The target is YALI0B08316p, from Yarrowia.

Target sequence: MAQVKLVSIISRENTPLFIGIYPGEGETTTQLEYDYSSLAYMALDYLGQQQNENAGTVSLLYVHKLAVYGMLTNTANKIVIGCEAQEGSESIEQFAKQVLKVLVAYKSNPFYDETETSIDSQGFRKEMAKVVDKWNKGEA

Starting minibinder sequence: SSKDLKKFWNMLRELEKKLKKNGYSTDEIIDIILSLVDEILKENPDLSDEEFEEEHSKKVKEFIKENQ

Co-folded model of the target and the binder:
Amino acid sequence: MAQVKLVSIISRENTPLFIGIYPGEGETTTQLEYDYSSLAYMALDYLGQQQNENAGTVSLLYVHKLAVYGMLTNTANKIVIGCEAQEGSESIEQFAKQVLKVLVAYKSNPFYDETETSIDSQGFRKEMAKVVDKWNKGEA
Amino acid sequence: SSKDLKKFWNMLRELEKKLKKNGYSTDEIIDIILSLVDEILKENPDLSDEEFEEEHSKKVKEFIKENQ
Repeated sequence: MAQVKLVSIISRENTPLFIGIYPGEGETTTQLEYDYSSLAYMALDYLGQQQNENAGTVSLLYVHKLAVYGMLTNTANKIVIGCEAQEGSESIEQFAKQVLKVLVAYKSNPFYDETETSIDSQGFRKEMAKVVDKWNKGEA
Repeated sequence: SSKDLKKFWNMLRELEKKLKKNGYSTDEIIDIILSLVDEILKENPDLSDEEFEEEHSKKVKEFIKENQ
């Protein structure tokens, strides 16, 4: 199962709401944050042309160090997933459904503010890390 | 961490706009953007976020000047 290294959630205005970096053992995050966030940025050129009729469908957008996949949500958010190696898009769709569940749970909080410019919740960050860790260990 | 990714992405937007005006393809733009980041990290592995952003801005300006 290919390792997920990057999960990004991007607003409908193309601003970064969340960037999660998930290094393997022995890797540090400091060298990866700018590198992998620029991969998420470049995904916008491909996702900005997709229509809402394709919401929920994961596509491989490009490959550069990671296989970069993207998906539109029904609320016009974008989800970007970076994998160490290519997987089938159907496999990545199963992972993306778990990412979406974390996002939907966050938005279901009565104090959620749709005008937020970033997701700064440590609870959100921890839940996302659990989803990635479970997937990377083959438990999903 | 919530690094100042909005500021970083705004810099990437400006660079991408200039590269598109100069006729670079999307694949070339991806390679250029990512290579500048790689170069900085190789040369300066322990930069603070502020130091990285300063060095990145410098490299972007130098690249644009050399390729006009």

All structures and outcomes here are computed predictions, and none has been checked by experiment.

The first variant makes the swap K20N in helix 1 of the binder, and predicted binding is weaker than for the starting design. K20 only grazes the target's D45, and the shorter asparagine has no lasting contact at all. The loss of a positive charge near that carboxylate may be the cost, though the contact is thin evidence. The swap is dropped.

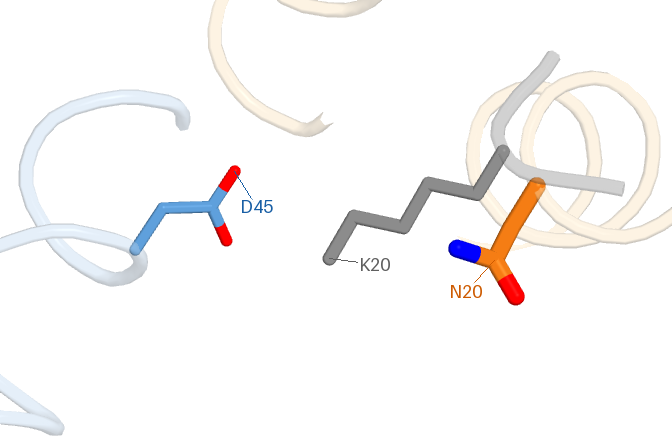
K20N beside target D45, with the old side chain in gray, the new one in orange and target residues in blue. These views use one predicted model apiece and draw its polar contacts as dashes; some don't hold up in repeat predictions, and the text doesn't count them.

F52Q, in helix 3, scores below the starting design. Glutamine still lies against the target's Y34, as phenylalanine does, and the binder's H56 now reaches that ring too. The contacts alone don't explain the drop, but a polar amide is plausibly a poorer partner for a tyrosine ring than a hydrophobic side chain. F52 stays.

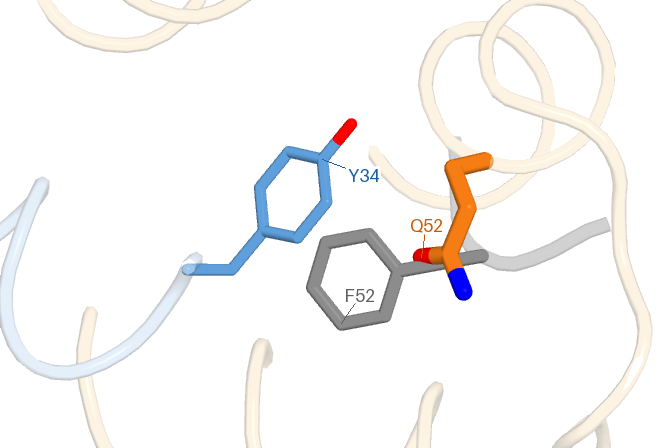
F52Q next to target Y34.

Combining W9V with F52W gives a variant predicted to bind far more weakly. In the starting design, the binder's W9 nestles among target I10, P16, A40, Y41 and L44 and hydrogen bonds to the backbone of S37, while F52 rests on target Y34. The variant cannot be placed reliably on the target, so there are no new contacts to read. Valine could hardly fill the space of an indole, but either swap may contribute, and neither is kept.

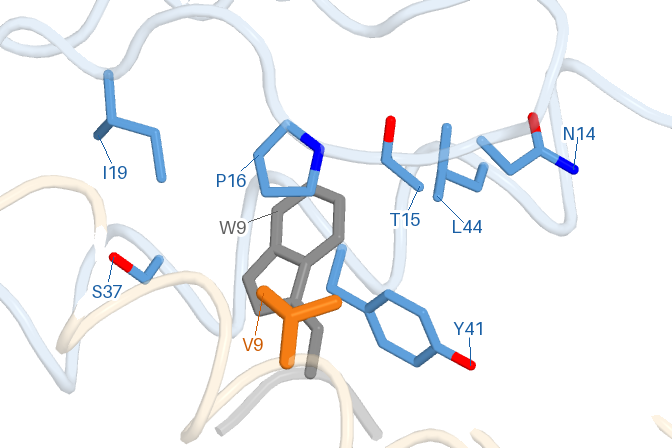
W9V among target residues including P16, I19, S37, Y41 and L44.

T26W with F52I leaves predicted binding about unchanged. In helix 2, T26 touches target Y46, whereas tryptophan spreads over M42, D45, Y46 and Y62 and hydrogen bonds to D45. I52 keeps the contact with target Y34, and the binder's S2 picks up hydrogen bonds to target S118 and D120. However, binder I30 loses target Y46 and binder I33 loses M42, so the big ring may be trading contacts with its neighbors. The starting design remains the best design so far.

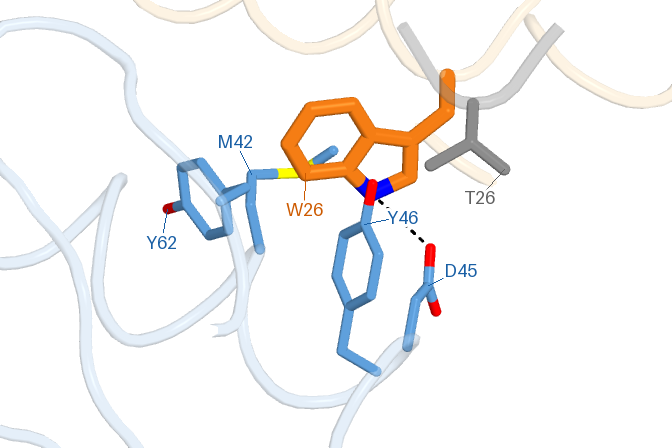
T26W with target M42, D45, Y46 and Y62.

D49W, in helix 3, scores about level with the starting design. Aspartate only skims the target's Y34, tryptophan settles against it, and binder S2 gains a hydrogen bond to target S118. Extra aromatic surface here apparently brings no net benefit, and the swap is not carried forward.

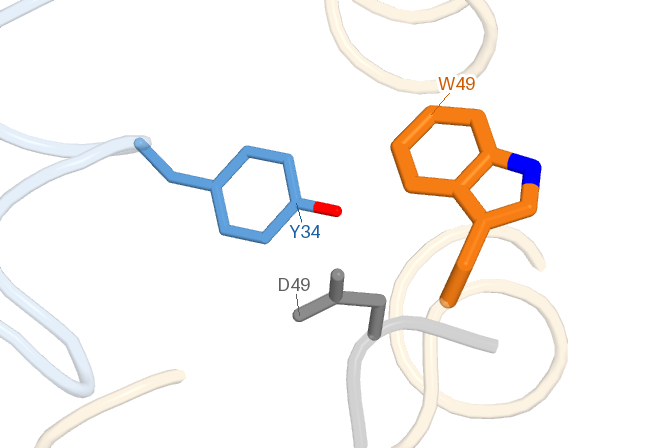
D49W beside target Y34.

The pair W9V and L12M is computed to be strongly unfavorable. M12 touches the same target residues as leucine, S38 and Y41. V9, though, retains only Y41 from the tryptophan's pocket and lacks its hydrogen bond to the S37 backbone. The binder's R13 also loses its bond to the backbone of target N14. The emptied pocket is the likelier cause, although the swaps are not tested separately. Both are discarded.

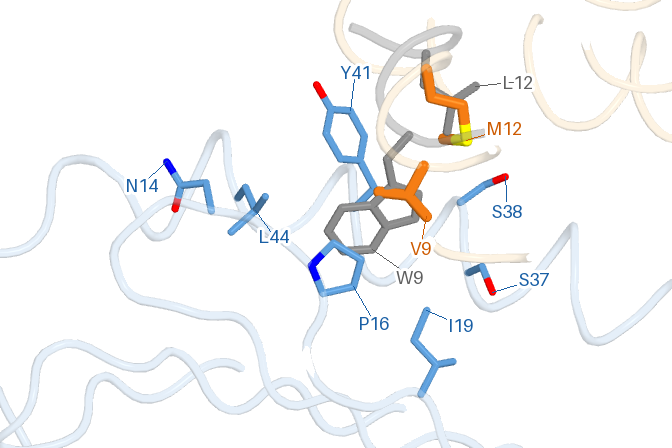
W9V and L12M with target N14, P16, S37, S38, Y41 and L44.

With L34F and F52L, predicted binding is much weaker. The binder's L34 sits against target S38, L39 and H64. Phenylalanine keeps L39 and H64 but exchanges S38 for M42 and Y62, while L52 still meets target Y34. The ring may fit poorly where leucine sits, or position 52 may miss its phenylalanine; the contacts don't settle which. The starting design stands.

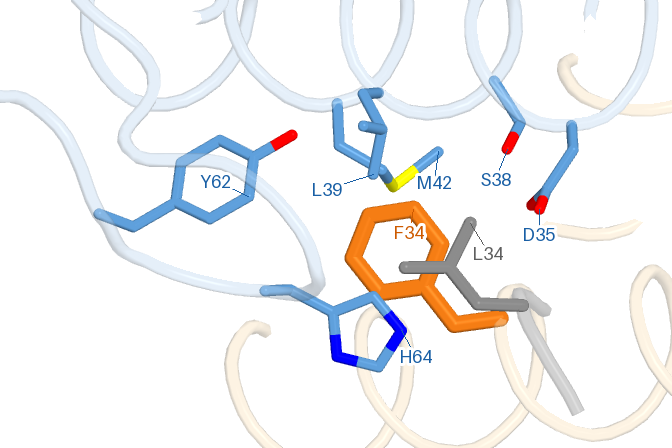
L34F among target S38, L39, M42, Y62 and H64.

E16H, in helix 1, is predicted to bind more tightly than the starting design. Glutamate hydrogen bonds to target Y41 but puts a negative charge close to target D45. Histidine preserves the hydrogen bond and lays its ring against Y41, M42 and D45. The binder's T26 also gains a hydrogen bond to D45, while L34 loses touch with target S38. This swap is made alone, so it gets the credit, probably because it removes a repulsion and adds packing without giving up the polar contact. The variant becomes the best design so far.

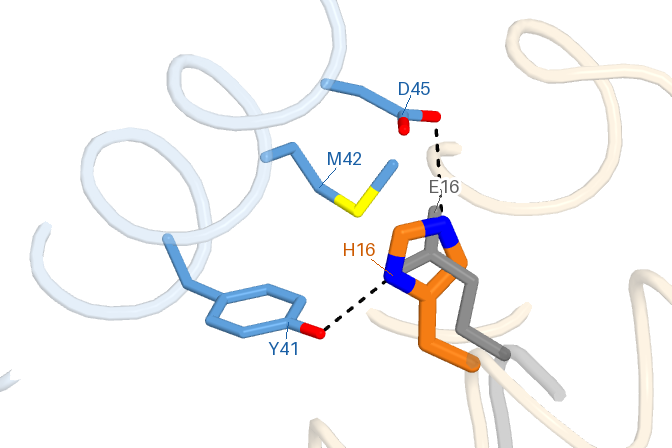
E16H with target Y41, M42 and D45.

Adding L5Y and K20L to that design makes no real difference to predicted binding. Tyrosine keeps the leucine's contacts with target I19, E33 and S37, and touches P16 in place of Y34. K20, which in this background forms a salt bridge to target D45, gives way to a leucine with no stable partner, and binder H16 and T26 lose interactions with D45 too. Either the tyrosine offsets these losses or they cost little here. Neither swap is kept.

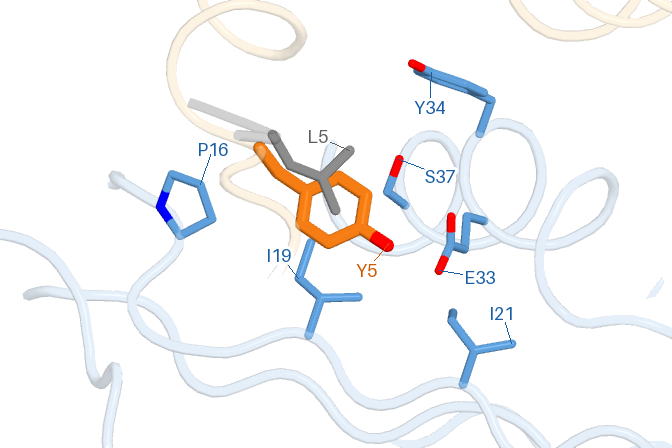
L5Y near target P16, I19, E33, Y34 and S37.

W9H with R13K scores far below the best design so far. Histidine touches only target I19, giving up I10, P16, A40, Y41, L44 and the hydrogen bonding to S37. Lysine stays against target Y41 but lacks arginine's bond to the N14 backbone, and binder H16 loses its bond to Y41. As with valine, the side chain at position 9 seems too small for the pocket, though R13K may share the blame. Both are dropped.

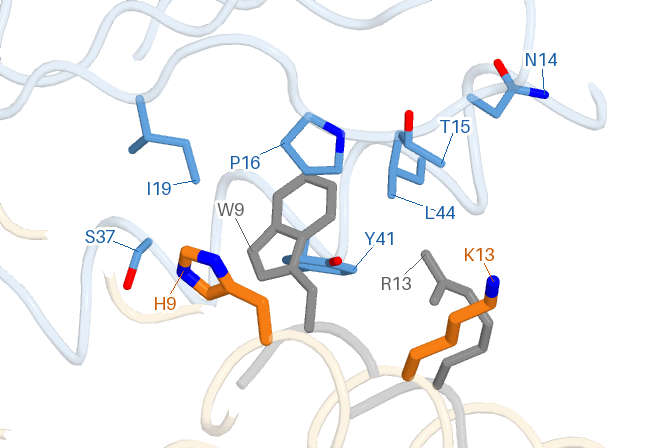
W9H and R13K with target N14, P16, I19, S37, Y41 and L44.

The variant carrying F8I and F52N is predicted to bind much worse. Both phenylalanines lean on target Y34, as do their replacements, and N52 adds a hydrogen bond to target Q31. Farther off, binder H16 loses its hold on target Y41, while binder L34 gains contacts. Smaller side chains may cover the Y34 ring less well and let the binder shift. The design with E16H alone remains the best so far.

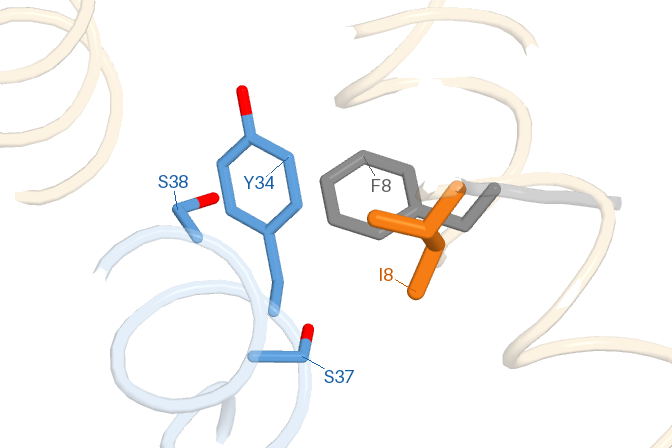
F8I beside target Y34, S37 and S38.

T26S and I30L, both in helix 2, are together computed to be favorable. Serine keeps the threonine's hydrogen bond to target D45 and its contact with Y46, and adds a hydrogen bond to Q49. Leucine holds on to target M42, Y62 and H64 while releasing Y46, and binder F8 gains a contact with target S37. Removing the beta branches may let the hydroxyl aim better and suit the helix, but the gain can't be assigned to either swap. Both join E16H in the best design so far.

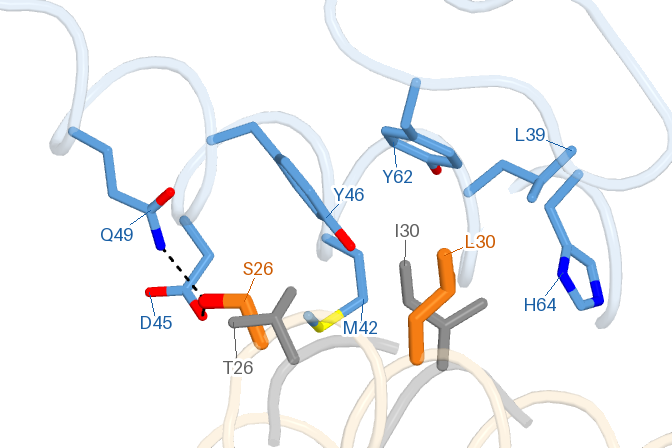
T26S and I30L with target M42, D45, Y46, Q49, Y62 and H64.

Predicted binding is far weaker after I29Y and L34Y. Beforehand, the binder's I29 touches target M42, and its L34 touches D35, L39 and H64. With the tyrosines in place, no trustworthy bound arrangement emerges. Crowding is a reasonable guess, especially as the earlier variant with phenylalanine at binder position 34 also fares badly, but each includes a second swap. The tyrosines are not kept.

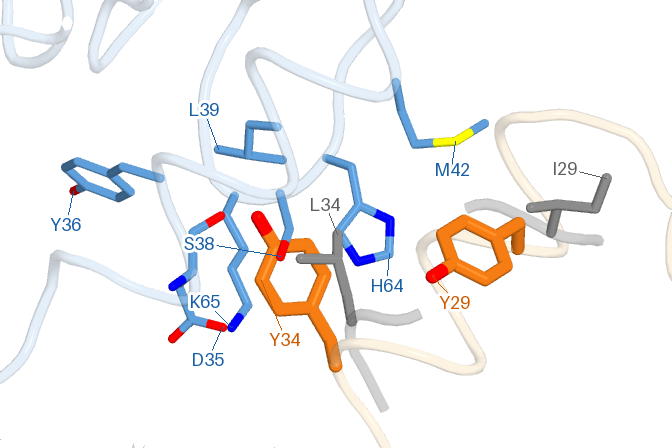
I29Y and L34Y, laid onto the earlier design's pose, with target D35, L39, M42, H64 and K65.

S26T with D49V is computed to be highly unfavorable. Threonine touches target D45 and Y46 but makes neither of the serine's hydrogen bonds, to D45 and Q49. Valine removes a negative charge near target E33 and meets Y34 through packing and a backbone hydrogen bond. Despite some gains around target S37 and S38, binder H16 loses its bond to target Y41, and binder I29 and L30 lose M42 and H64, respectively. This hints that serine matters in this background, though valine, a poor helix former, could also be responsible. Both swaps are dropped.

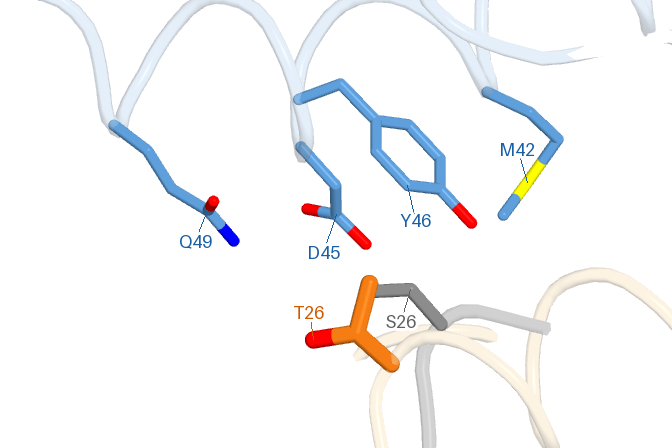
S26T with target M42, D45, Y46 and Q49.

L5E with D49H scores above the best design so far. The binder's D49 hydrogen bonds to target Y34 but lies near the like-charged E33. Histidine instead hydrogen bonds to E33 and rests against both residues. L5, by now only brushing target E33 and S37, becomes a glutamate that touches I19, and binder S2 gains a hydrogen bond to target S118. The pattern recalls E16H, with histidine replacing an acid that faces another acid, although L5E may contribute as well. Both swaps are carried forward.

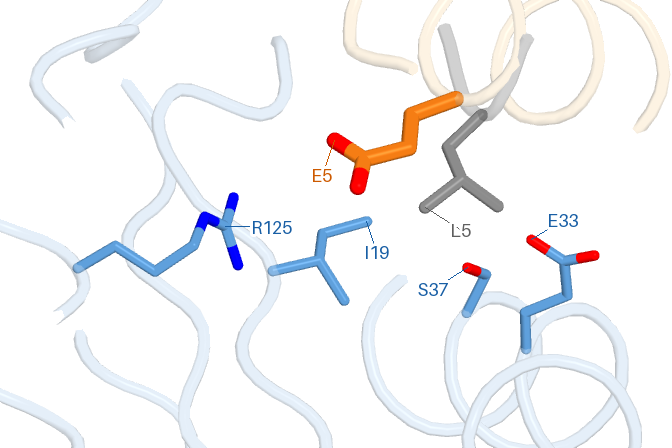
L5E with target I19, E33, S37 and R125.

Swapping in S26A and F52H makes predicted binding much weaker. Alanine has no hydroxyl, so the hydrogen bonds to target D45 and Q49 disappear. The backbone bond to Y46 goes too, leaving only glancing contacts. H52 still meets target Y34, but it is more polar than phenylalanine, like the glutamine and asparagine tried there. Either change could hurt, and neither is retained.

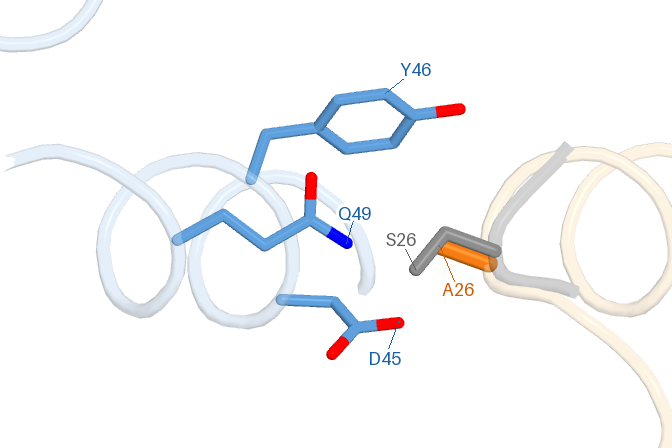
S26A beside target D45, Y46 and Q49.

The variant with H16Y and D38N is predicted to bind about as well as the best design so far. Tyrosine covers target Y41, M42 and D45 as histidine does, and keeps the hydrogen bond to D45 but not the one to Y41. D38N removes both a repulsion from target D35 and a salt bridge to target K65, which may cancel out. Binder K20 also loses its salt bridge to D45, and S2 its bond to target S118. The swaps are left behind.

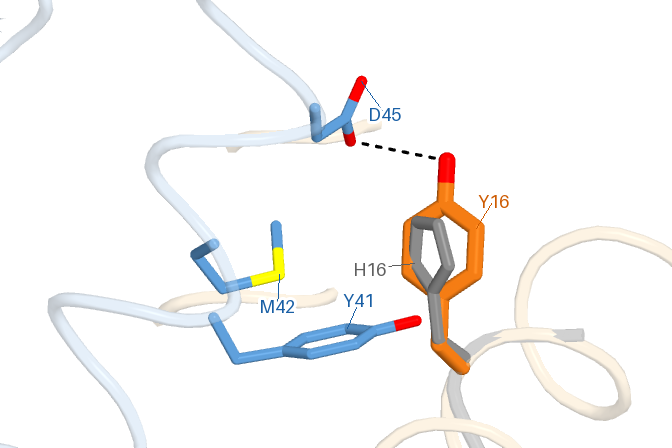
H16Y with target Y41, M42 and D45.

D27N and D31L, in helix 2, are computed to be roughly neutral. Asparagine hydrogen bonds to target Y46 just as aspartate does, and binder position 31 hardly reaches target H64 with either side chain. Neither negative charge appears essential, and the best design so far is unchanged.

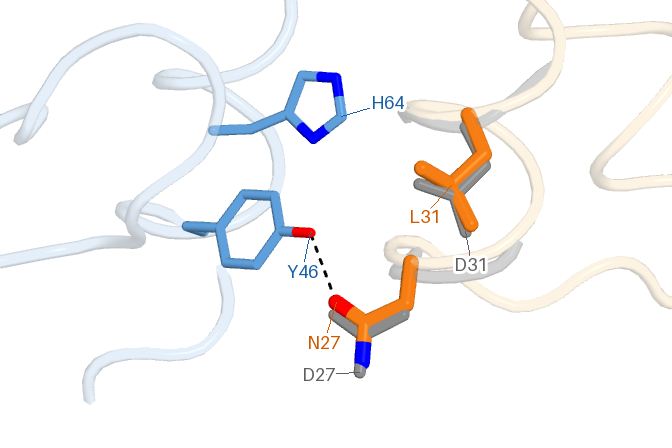
D27N and D31L near target Y46 and H64.

The best design overall carries L5E, E16H, T26S, I30L and D49H. It is predicted to bind far better than the starting design, and its interface is modelled with confidence.

Final sequence: SSKDEKKFWNMLRELHKKLKKNGYSSDEILDIILSLVDEILKENPDLSHEEFEEEHSKKVKEFIKENQ

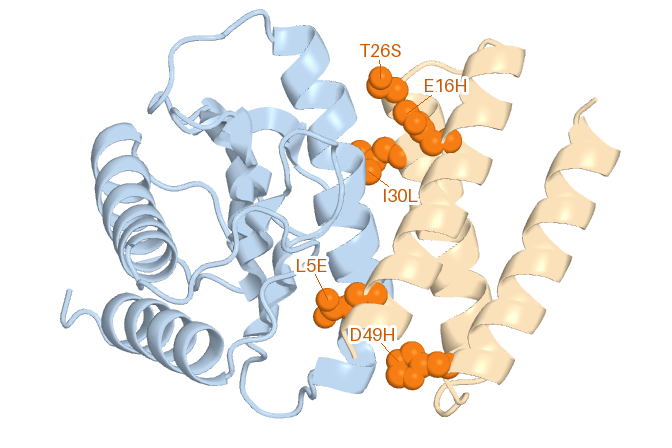
The whole final complex, with the target in pale blue, the binder in pale orange and the side chains that differ from the start as orange spheres.

For this target, the predictions favor a hydrophobic center edged with well-matched polar groups. On binder helix 1, that means tryptophan at position 9, filling the pocket of target I10, P16, I19, A40 and Y41, with L12 and R13 alongside it on Y41. On helix 2, they favor aliphatic side chains at 29, 30, 33 and 34 against the target's L39, M42, Y62 and H64 patch. Around target Y34, they favor the binder's phenylalanines at 8 and 52, although isoleucine at 52 is tolerated in one pairing.

Near the target's acids, the predictions favor hydrogen bonders without a negative charge: histidine at binder position 16 facing D45, serine at 26 reaching D45 and Q49, and histidine at 49 facing E33. Only the first of these is established by a swap made alone. The things to avoid, judging mostly from paired swaps, are a smaller residue at binder position 9, a polar one at 52, aromatic bulk at 29 or 34, the loss of hydrogen bonding at 26, and carboxylates at 16 or 49.